Interviewer: How does a binder grip a surface where exposed aromatic rings lie among charged side chains? That is the problem at this site on an ankyrin repeat protein from Triparma.

The target sequence is MYSYITSISPYKHLKGNKRQGKTPLHYAARYGRLEMCEFLKEQFGKVKSNDGTTAVMMACFGGSVECAECLWYDGCLDETNDYGCSLLHFAGLSKDVSIVRWLDSRPNVDWCKRQKGGHSSIDKAAIQGWREGIEVMWKGEEIDLTKTWKGGEEGRKWLVEKGLIVDDKDKDDKR

The starting design, a 75-residue minibinder, is DDDDDDDEEDEEEQEEAEKEIDEILKKFDKLFRPALKEYKKMKDEEEKEKFRLKIAKVLDPVMEELDEIEPGYYQ

Predicted structure:
């Protein structure tokens, strides 16, 4: 039956493309193509890429609330890829505040949960230099973004004021 | 020692790849939106399969191209 799946299905890449394992639904979700998502989700809705990434994670990375809503299923919030990244980590990379606000309004959202490399979703926003995303995600938790902030000096000053960057402790050891 | 120069070139190549993928997917928007409305009205499974085959013939070769363009990093 394995050999017949590709011969029966109209899609050559039912399990995804060769190098990355991405399905057409992954791309539709990433680039906000709602009608493609609606059409493709029946065949590809839970198919994971080679690193375990789901299409709904891609919708969050792309910042498309409509696609994320279309692709949403029970348990998808708790799923992680092979790096431990959830759809919340992907939203942290999106630089689109609409998806972050939409997710923030849902139950059981934890922006502070860490993937395997030790990064929270807030750390992902810091890597993007994205203060506005941090402002939505951060609820006053004690978090150190000193090593992950890649934004400008103005945003850095705000982070220092909020206690999210701790400057002076490490300078003496590294000099 | 030469770490900084590569980062700027990688970002530009990524932006060009993202643009290219978005342009490719925009071509399907013209096909999907009106055609999907007609697909949703279809009750005949043979008619539905012809539509799926038509879309697959366009989409499958594009998926091979996208695989080569996509940088493939999400940490």
């Amino acid at each position: 039956m394995y050999s017949y799946i590709t011969s029966i299905s109209p899609y050559k890449h039912l399990k995804g493309n060769k190098r990355q394992g991405k399905t057409p639904l992954h791309y539709a979700a990433r680039y906000g193509r709602l009608e493609m998502c609606e059409f493709l989700k029946e065949q590809f809705g839970k198919v994971k890429s080679n690193d375990g990434t789901t299409a709904v994670m891609m919708a969050c990375f792309g910042g498309s609330v409509e696609c994320a809503e279309c692709l949403w299923y029970d348990g998808c919030l708790d799923e992680t890829n092979d790096y431990g990244c959830s759809l919340l980590h992907f939203a942290g990379l999106s630089k689109d505040v609409s998806i972050v606000r939409w997710l923030d309004s849902r139950p059981n959202v934890d922006w502070c949960k860490r993937q395997k490399g030790g990064h929270s979703s807030i750390d992902k926003a810091a890597i993007q230099g994205w203060r506005e995303g941090i402002e939505v995600m951060w609820k006053g938790e004690e978090i150190d973004l000193t090593k992950t902030w890649k934004g400008g000096e103005e945003g850095r000053k705000w982070l220092v004021e909020k206690g999210l960057i701790v400057d002076d402790k490490d300078k003496d050891d590294k000099r | 020692d030469d770490d900084d120069d590569d980062d700027e070139e990688d970002e530009e190549e990524q932006e060009e790849a993202e643009k290219e993928i978005d342009e490719i997917l925009k071509k399907f928007d013209k096909l999907f939106r009106p055609a999907l409305k007609e697909y949703k009205k279809m009750k005949d499974e043979e008619e539905k399969e012809k539509f799926r085959l038509k879309i697959a013939k366009v989409l499958d070769p594009v998926m091979e191209e996208l695989d080569e363009i996509e940088p493939g990093y999400y940490q």

Designer: It has to cover the rings while giving nearby charges suitable partners. Here the binder's two helices lie against the target's Pro24, Tyr27, Tyr31, Met36 and Phe39, with salt bridges around them. All structures and affinity changes are computed estimates, with no experimental test behind them.

Interviewer: Taking the start as our reference, the best design so far, what does Pro61→Gly + Glu70→Asp do to the binder?

Designer: The pair is expected to enhance affinity. The shorter Asp70 keeps the salt bridge to the target's Lys22 and a backbone hydrogen bond with Gln20, gives up one with Arg19, and now touches and hydrogen-bonds to Tyr27. Position 61 has no lasting target contact either way, though removing proline may relieve helix strain. Either could contribute, and both carry forward in the new reference.

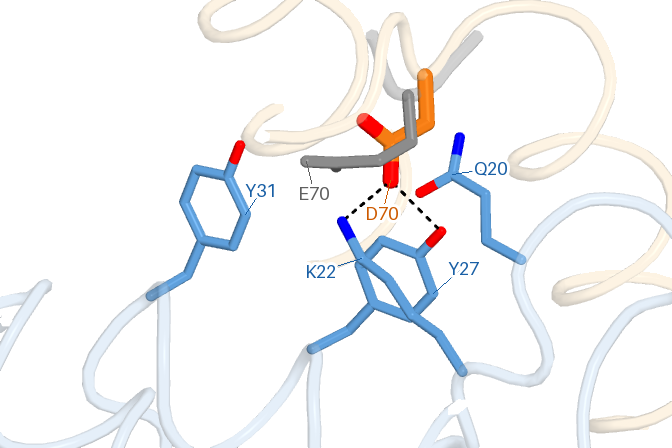
Glu70→Asp near Gln20, Lys22, Tyr27 and Tyr31, with the old side chain gray, the new one orange and target residues blue. Each close-up shows one of several predicted models, with close polar atoms joined by dashes; the text goes by what most predictions agree on, which may be fewer bonds.

Interviewer: What about Asp22→Glu + Leu25→Val + Leu59→Arg?

Designer: Affinity is expected to fall sharply. Glu22 keeps its charge but loses the salt bridge to the target's Arg33, and the smaller Val25 reaches Tyr31 without Tyr27. Arg59 stays against the target's Pro24 and trades Leu40 for Phe44 as the binder shifts. Putting a charge among those nonpolar groups is plausibly costly.

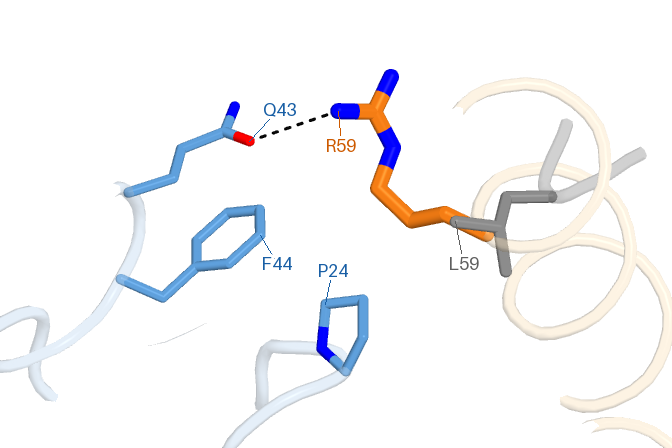
Leu59→Arg near the target's Pro24, Gln43 and Phe44, with the old binder overlaid on the new pose.

Interviewer: And Glu18→Gln + Glu68→Asp + Tyr73→Met?

Designer: A large reduction in affinity is expected. Neutral Gln18 loses the salt bridge to the target's Arg30, and Asp68 gives up a faint contact with Arg19. Met73 finds a patch including the target's His26, Tyr27 and Met58, but the binder moves and its Asp22 leaves Tyr31 and Arg33. The new contacts apparently fail to compensate.

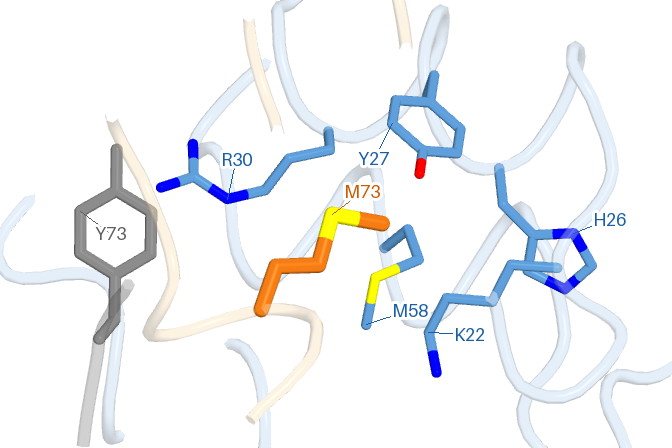
Tyr73→Met among the target's Lys22, His26, Tyr27, Arg30 and Met58, with the old binder overlaid on the new pose.

Interviewer: How does Phe51→His + Met63→Leu fare?

Designer: It is expected to reduce affinity substantially. Phe51 rests against the target's Phe39, and the smaller, more polar histidine loses that contact. Leu63 retains the target's Pro24 and Tyr27 and adds Thr23, so suspicion falls more on position 51. However, the salt bridge from the binder's Asp29 to the target's Arg33 also disappears.

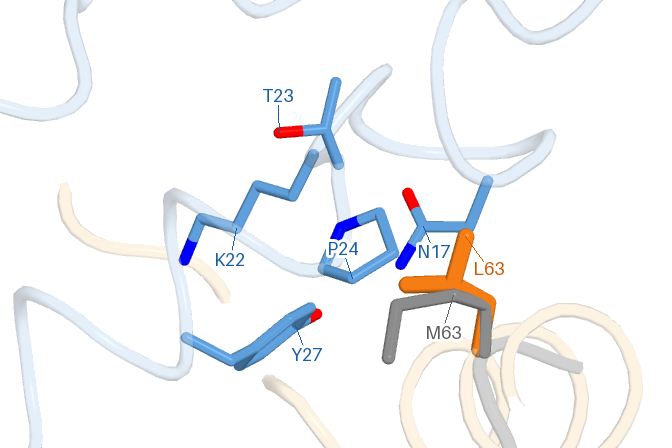
Met63→Leu beside the target's Asn17, Lys22, Thr23, Pro24 and Tyr27.

Interviewer: Take Asp3→Asn + Ile55→Thr + Met63→Ala.

Designer: That variant is expected to reduce affinity. Ala63 keeps the target's Pro24 and gains a backbone hydrogen bond with Asn17, but no longer reaches Tyr27. Thr55 still meets the target's Phe39, with less nonpolar surface to offer, while position 3 stays off the interface. Thinner coverage of the rings is a reasonable explanation.

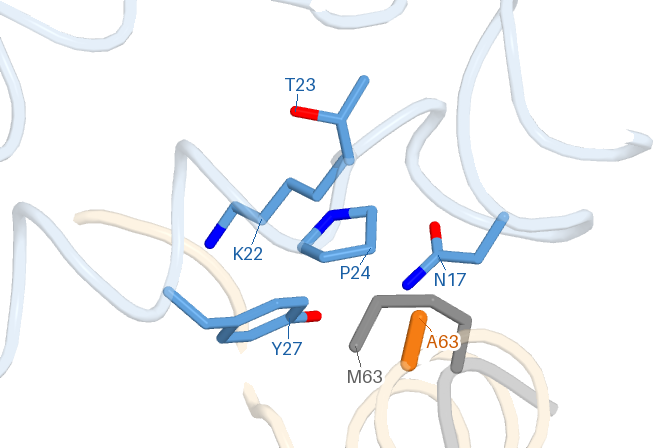
Met63→Ala near the target's Asn17, Lys22, Thr23, Pro24 and Tyr27.

Interviewer: What happens with Glu18→Ile + Phe51→Leu?

Designer: Expected affinity drops steeply. Ile18 cannot form a salt bridge with the target's Arg30, and Leu51, although hydrophobic, does not hold Phe39. The binder also repositions, drawing its Ile21 and Leu25 away from the target's Tyr27. With both helices altered, the blame cannot be divided.

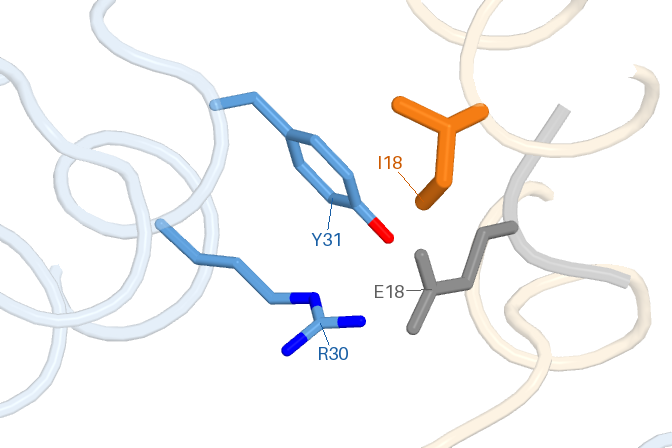
Glu18→Ile near the target's Arg30 and Tyr31.

Interviewer: And Ile24→Val + Leu36→Tyr + Val58→Lys?

Designer: Together they are expected to enhance affinity. Tyr36 preserves leucine's contacts with the target's Glu35 and Phe39 and extends to Glu38. A broad ring with a polar tip plausibly suits this border between aromatic and acidic residues. Positions 24 and 58 make no lasting target contact but could act indirectly, and the pose adjusts, bringing the binder's Met63 against the target's Thr23. All three substitutions join the reference.

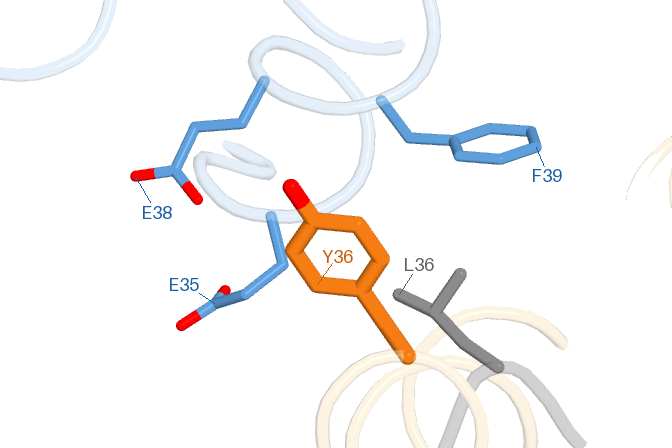
Leu36→Tyr beside the target's Glu35, Glu38 and Phe39.

Interviewer: What follows from Ala17→Arg + Arg52→Lys + Tyr74→Trp?

Designer: Affinity is expected to stay about the same. Lys52 lies against the target's Phe39 as arginine does, probably through its carbon chain, and position 17 remains unengaged. Trp74 makes new contacts with the target's Lys22 and Met58 without an evident net benefit, so the reference stands.

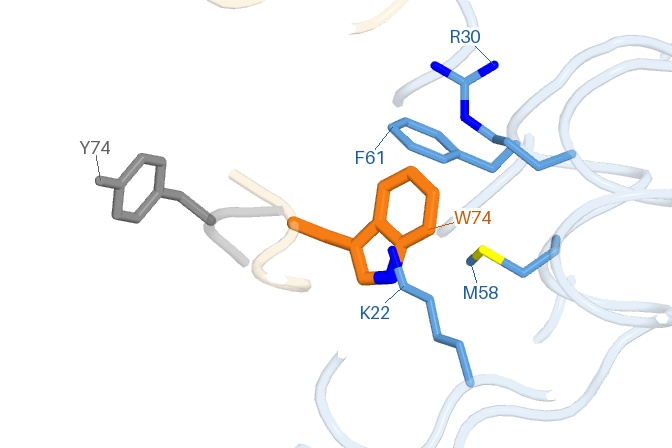
Tyr74→Trp near the target's Lys22, Arg30, Met58 and Phe61, with the old binder overlaid on the new pose.

Interviewer: How about Asp3→Val + Ala56→Ile?

Designer: Lower affinity is expected. Position 3 still makes no contact, whereas Ile56 reaches the target's Phe39 and Leu40, which alanine does not in the reference. The binder shifts, and its Asp29 and Arg33 lose close contact with the target's Arg33 and Glu35, respectively. The added bulk may disturb the fit.

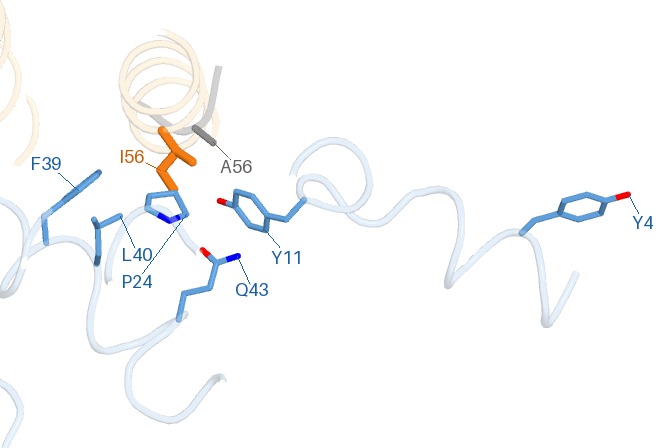
Ala56→Ile among the target's Tyr4, Tyr11, Pro24, Phe39, Leu40 and Gln43.

Interviewer: Consider Met63→Ala + Tyr74→Trp.

Designer: This is expected to reduce affinity. The reference's Met63 spans the target's Tyr4, Thr23, Pro24 and Tyr27, while alanine keeps only the last two. Trp74 merely grazes the target's Leu93, and the binder's Glu18 parts from Arg30 as the pose changes. Since Trp74 also appears in a neutral variant, shortening position 63 is the likelier cause.

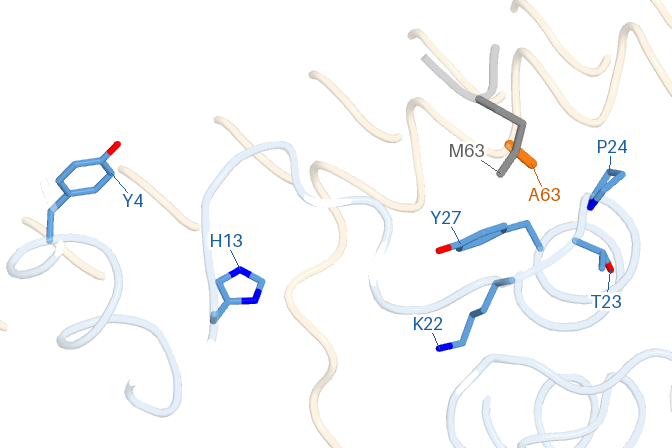
Met63→Ala near the target's Tyr4, His13, Lys22, Thr23, Pro24 and Tyr27.

Interviewer: What of Arg33→Asn + Phe51→Trp + Asp60→Trp?

Designer: They are expected to reduce affinity greatly. The binder's Asn33 only brushes the target's Glu35, where arginine forms a salt bridge. Trp51 misses Phe39, so an aromatic ring alone seems insufficient. Trp60 lodges against the target's Lys12, His13, Gly16 and Pro24, but the displaced first helix loses contacts with Tyr27, Arg30 and Tyr31.

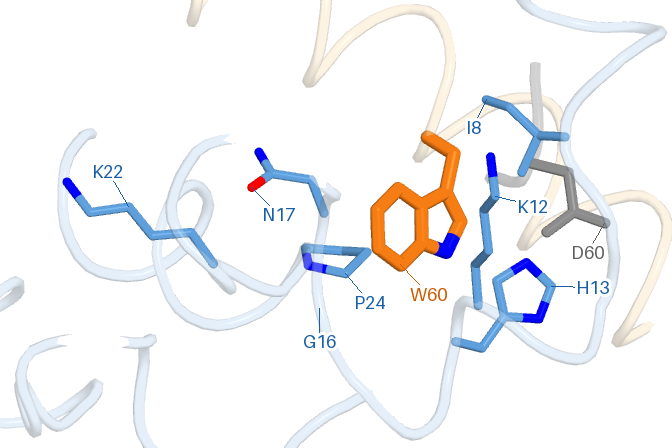
Asp60→Trp near the target's Lys12, His13, Gly16 and Pro24.

Interviewer: And Asp22→Leu + Asp67→Leu?

Designer: Here too, the expected loss of affinity is large. Leu22 still touches the target's Tyr31 but cannot pair with Arg33. Leu67 exchanges a marginal contact with the target's Asn17 for Leu14, Thr23 and Pro24. The binder moves, and its Glu18 loses Arg30 as well, suggesting that extra nonpolar contact is a poor trade for those salt bridges.

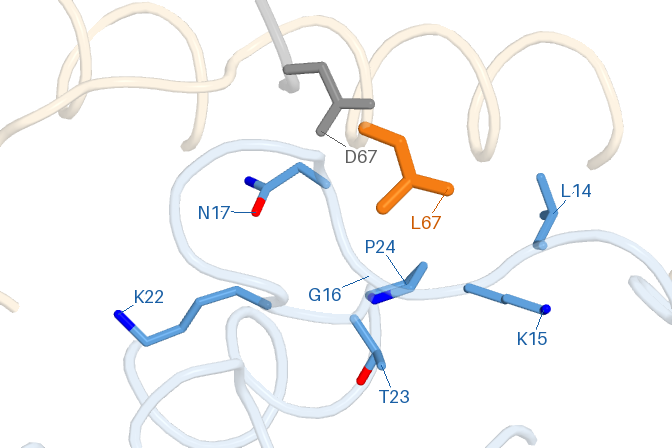
Asp67→Leu near the target's Leu14, Asn17, Thr23 and Pro24.

Interviewer: What does Met63→Ala + Asp70→Glu + Gln75→Lys do?

Designer: It is expected to reduce affinity. Ala63 again gives up the target's Tyr4 and Thr23. Glu70 swaps its salt bridge from the target's Lys22 to Arg30, which the binder's Glu18 loses, and its hydrogen bond from Tyr27 to Tyr31. Lys75 reaches the target's Tyr83 and Lys124. The binder seems to settle differently, though Ala63's presence prevents a separate verdict on Glu70.

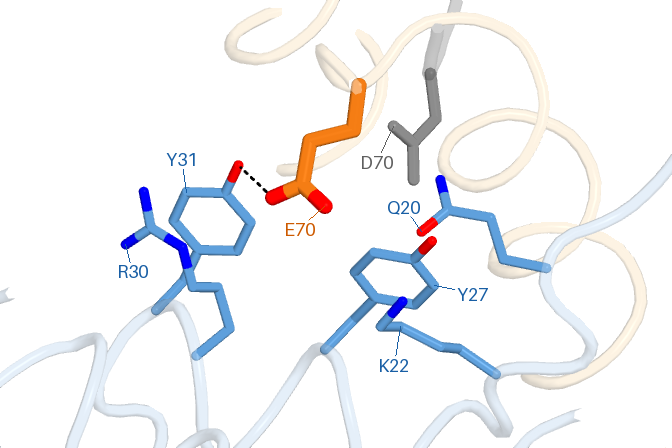
Asp70→Glu among the target's Gln20, Lys22, Tyr27, Arg30 and Tyr31.

Interviewer: And Ala17→Arg + Ile69→Leu?

Designer: Essentially no change in affinity is expected. Although the pose shifts, neither position holds a target contact before or after, which may explain the tolerance. The reference is retained.

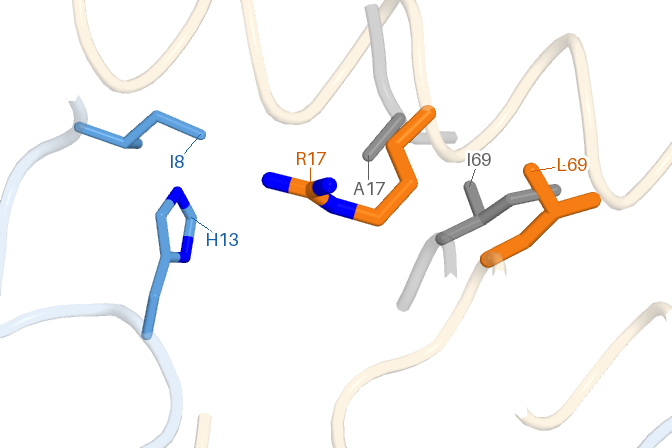
Ala17→Arg + Ile69→Leu, shown with the target's Ile8 and His13.

Interviewer: How does Glu18→Arg + Asp22→Val + Phe51→Met compare?

Designer: Affinity is expected to decline. Arg18 puts a positive charge beside the target's Arg30, Val22 keeps Tyr31 but forfeits the Arg33 salt bridge, and Met51 loses Phe39. The contacts do not explain why this costs less than some other variants at these positions.

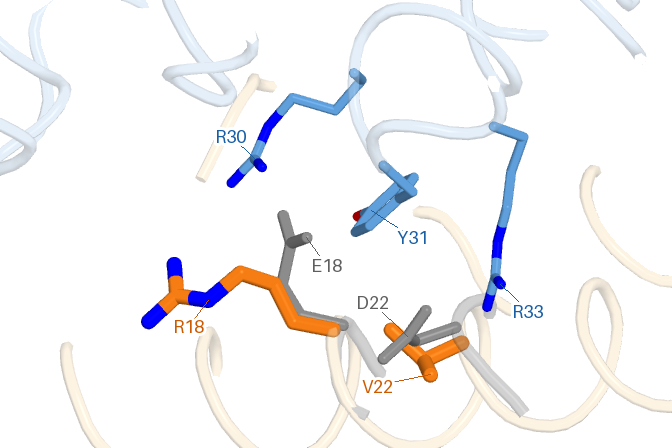
Glu18→Arg + Asp22→Val near the target's Arg30, Tyr31 and Arg33.

Interviewer: What about Arg33→Tyr + Glu68→Asp + Asp70→Ser?

Designer: The combination is expected to reduce affinity markedly. Tyr33 replaces the salt bridge to the target's Glu35 with a hydrogen bond. Ser70 abandons the target's Lys22 and Tyr27 for hydrogen bonds with Tyr31 and, through backbone, Lys18, which Asp68 skims. The shifted binder also loses the target's Arg30. Neutral groups appear to be poor stand-ins for these charges.

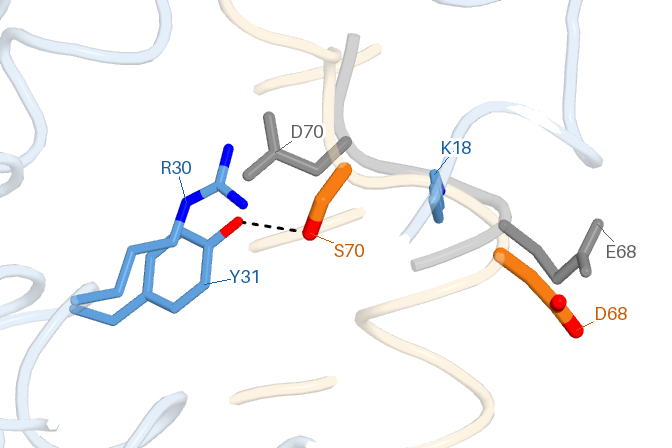
Asp70→Ser + Glu68→Asp near the target's Lys18, Arg30 and Tyr31, with the old binder overlaid on the new pose.

Interviewer: Which design comes out best overall?

Designer: The one carrying Ile24→Val + Leu36→Tyr + Val58→Lys + Pro61→Gly + Glu70→Asp. It is expected to enhance affinity greatly over the start, and its interface is predicted with confidence.

Its sequence is DDDDDDDEEDEEEQEEAEKEIDEVLKKFDKLFRPAYKEYKKMKDEEEKEKFRLKIAKKLDGVMEELDEIDPGYYQ

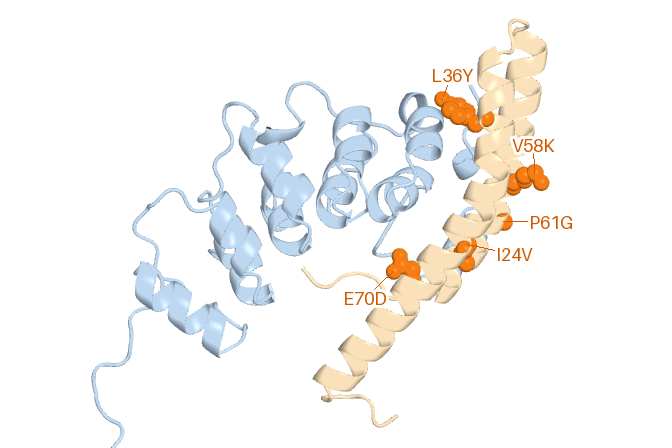
The final complex, with the target pale blue, the binder pale orange and side chains that differ from the start as orange spheres.

Interviewer: So what does this target want from a binder?

Designer: The predictions favor close-fitting nonpolar coverage framed by matched charges, though no substitution is assessed alone. The binder's Ile21, Leu25 and Leu66 cover the target's tyrosines, Phe28 and Phe32 cover Met36, and Leu59 and the long Met63 meet Pro24. Around the target's Phe39 sit the binder's Tyr36, Tyr39, Ile55 and Phe51, whose contact none of its replacements preserves.

For charges, they favor the binder's Glu18 opposite the target's Arg30, Asp22 and Asp29 opposite Arg33, Arg33 opposite Glu35, and a short Asp70 linking Lys22 and Tyr27. They argue against breaking these pairs, shrinking Met63, placing a charge at binder position 59, or adding bulk at 56, 60 or 67, where fresh contacts come with the loss of established ones.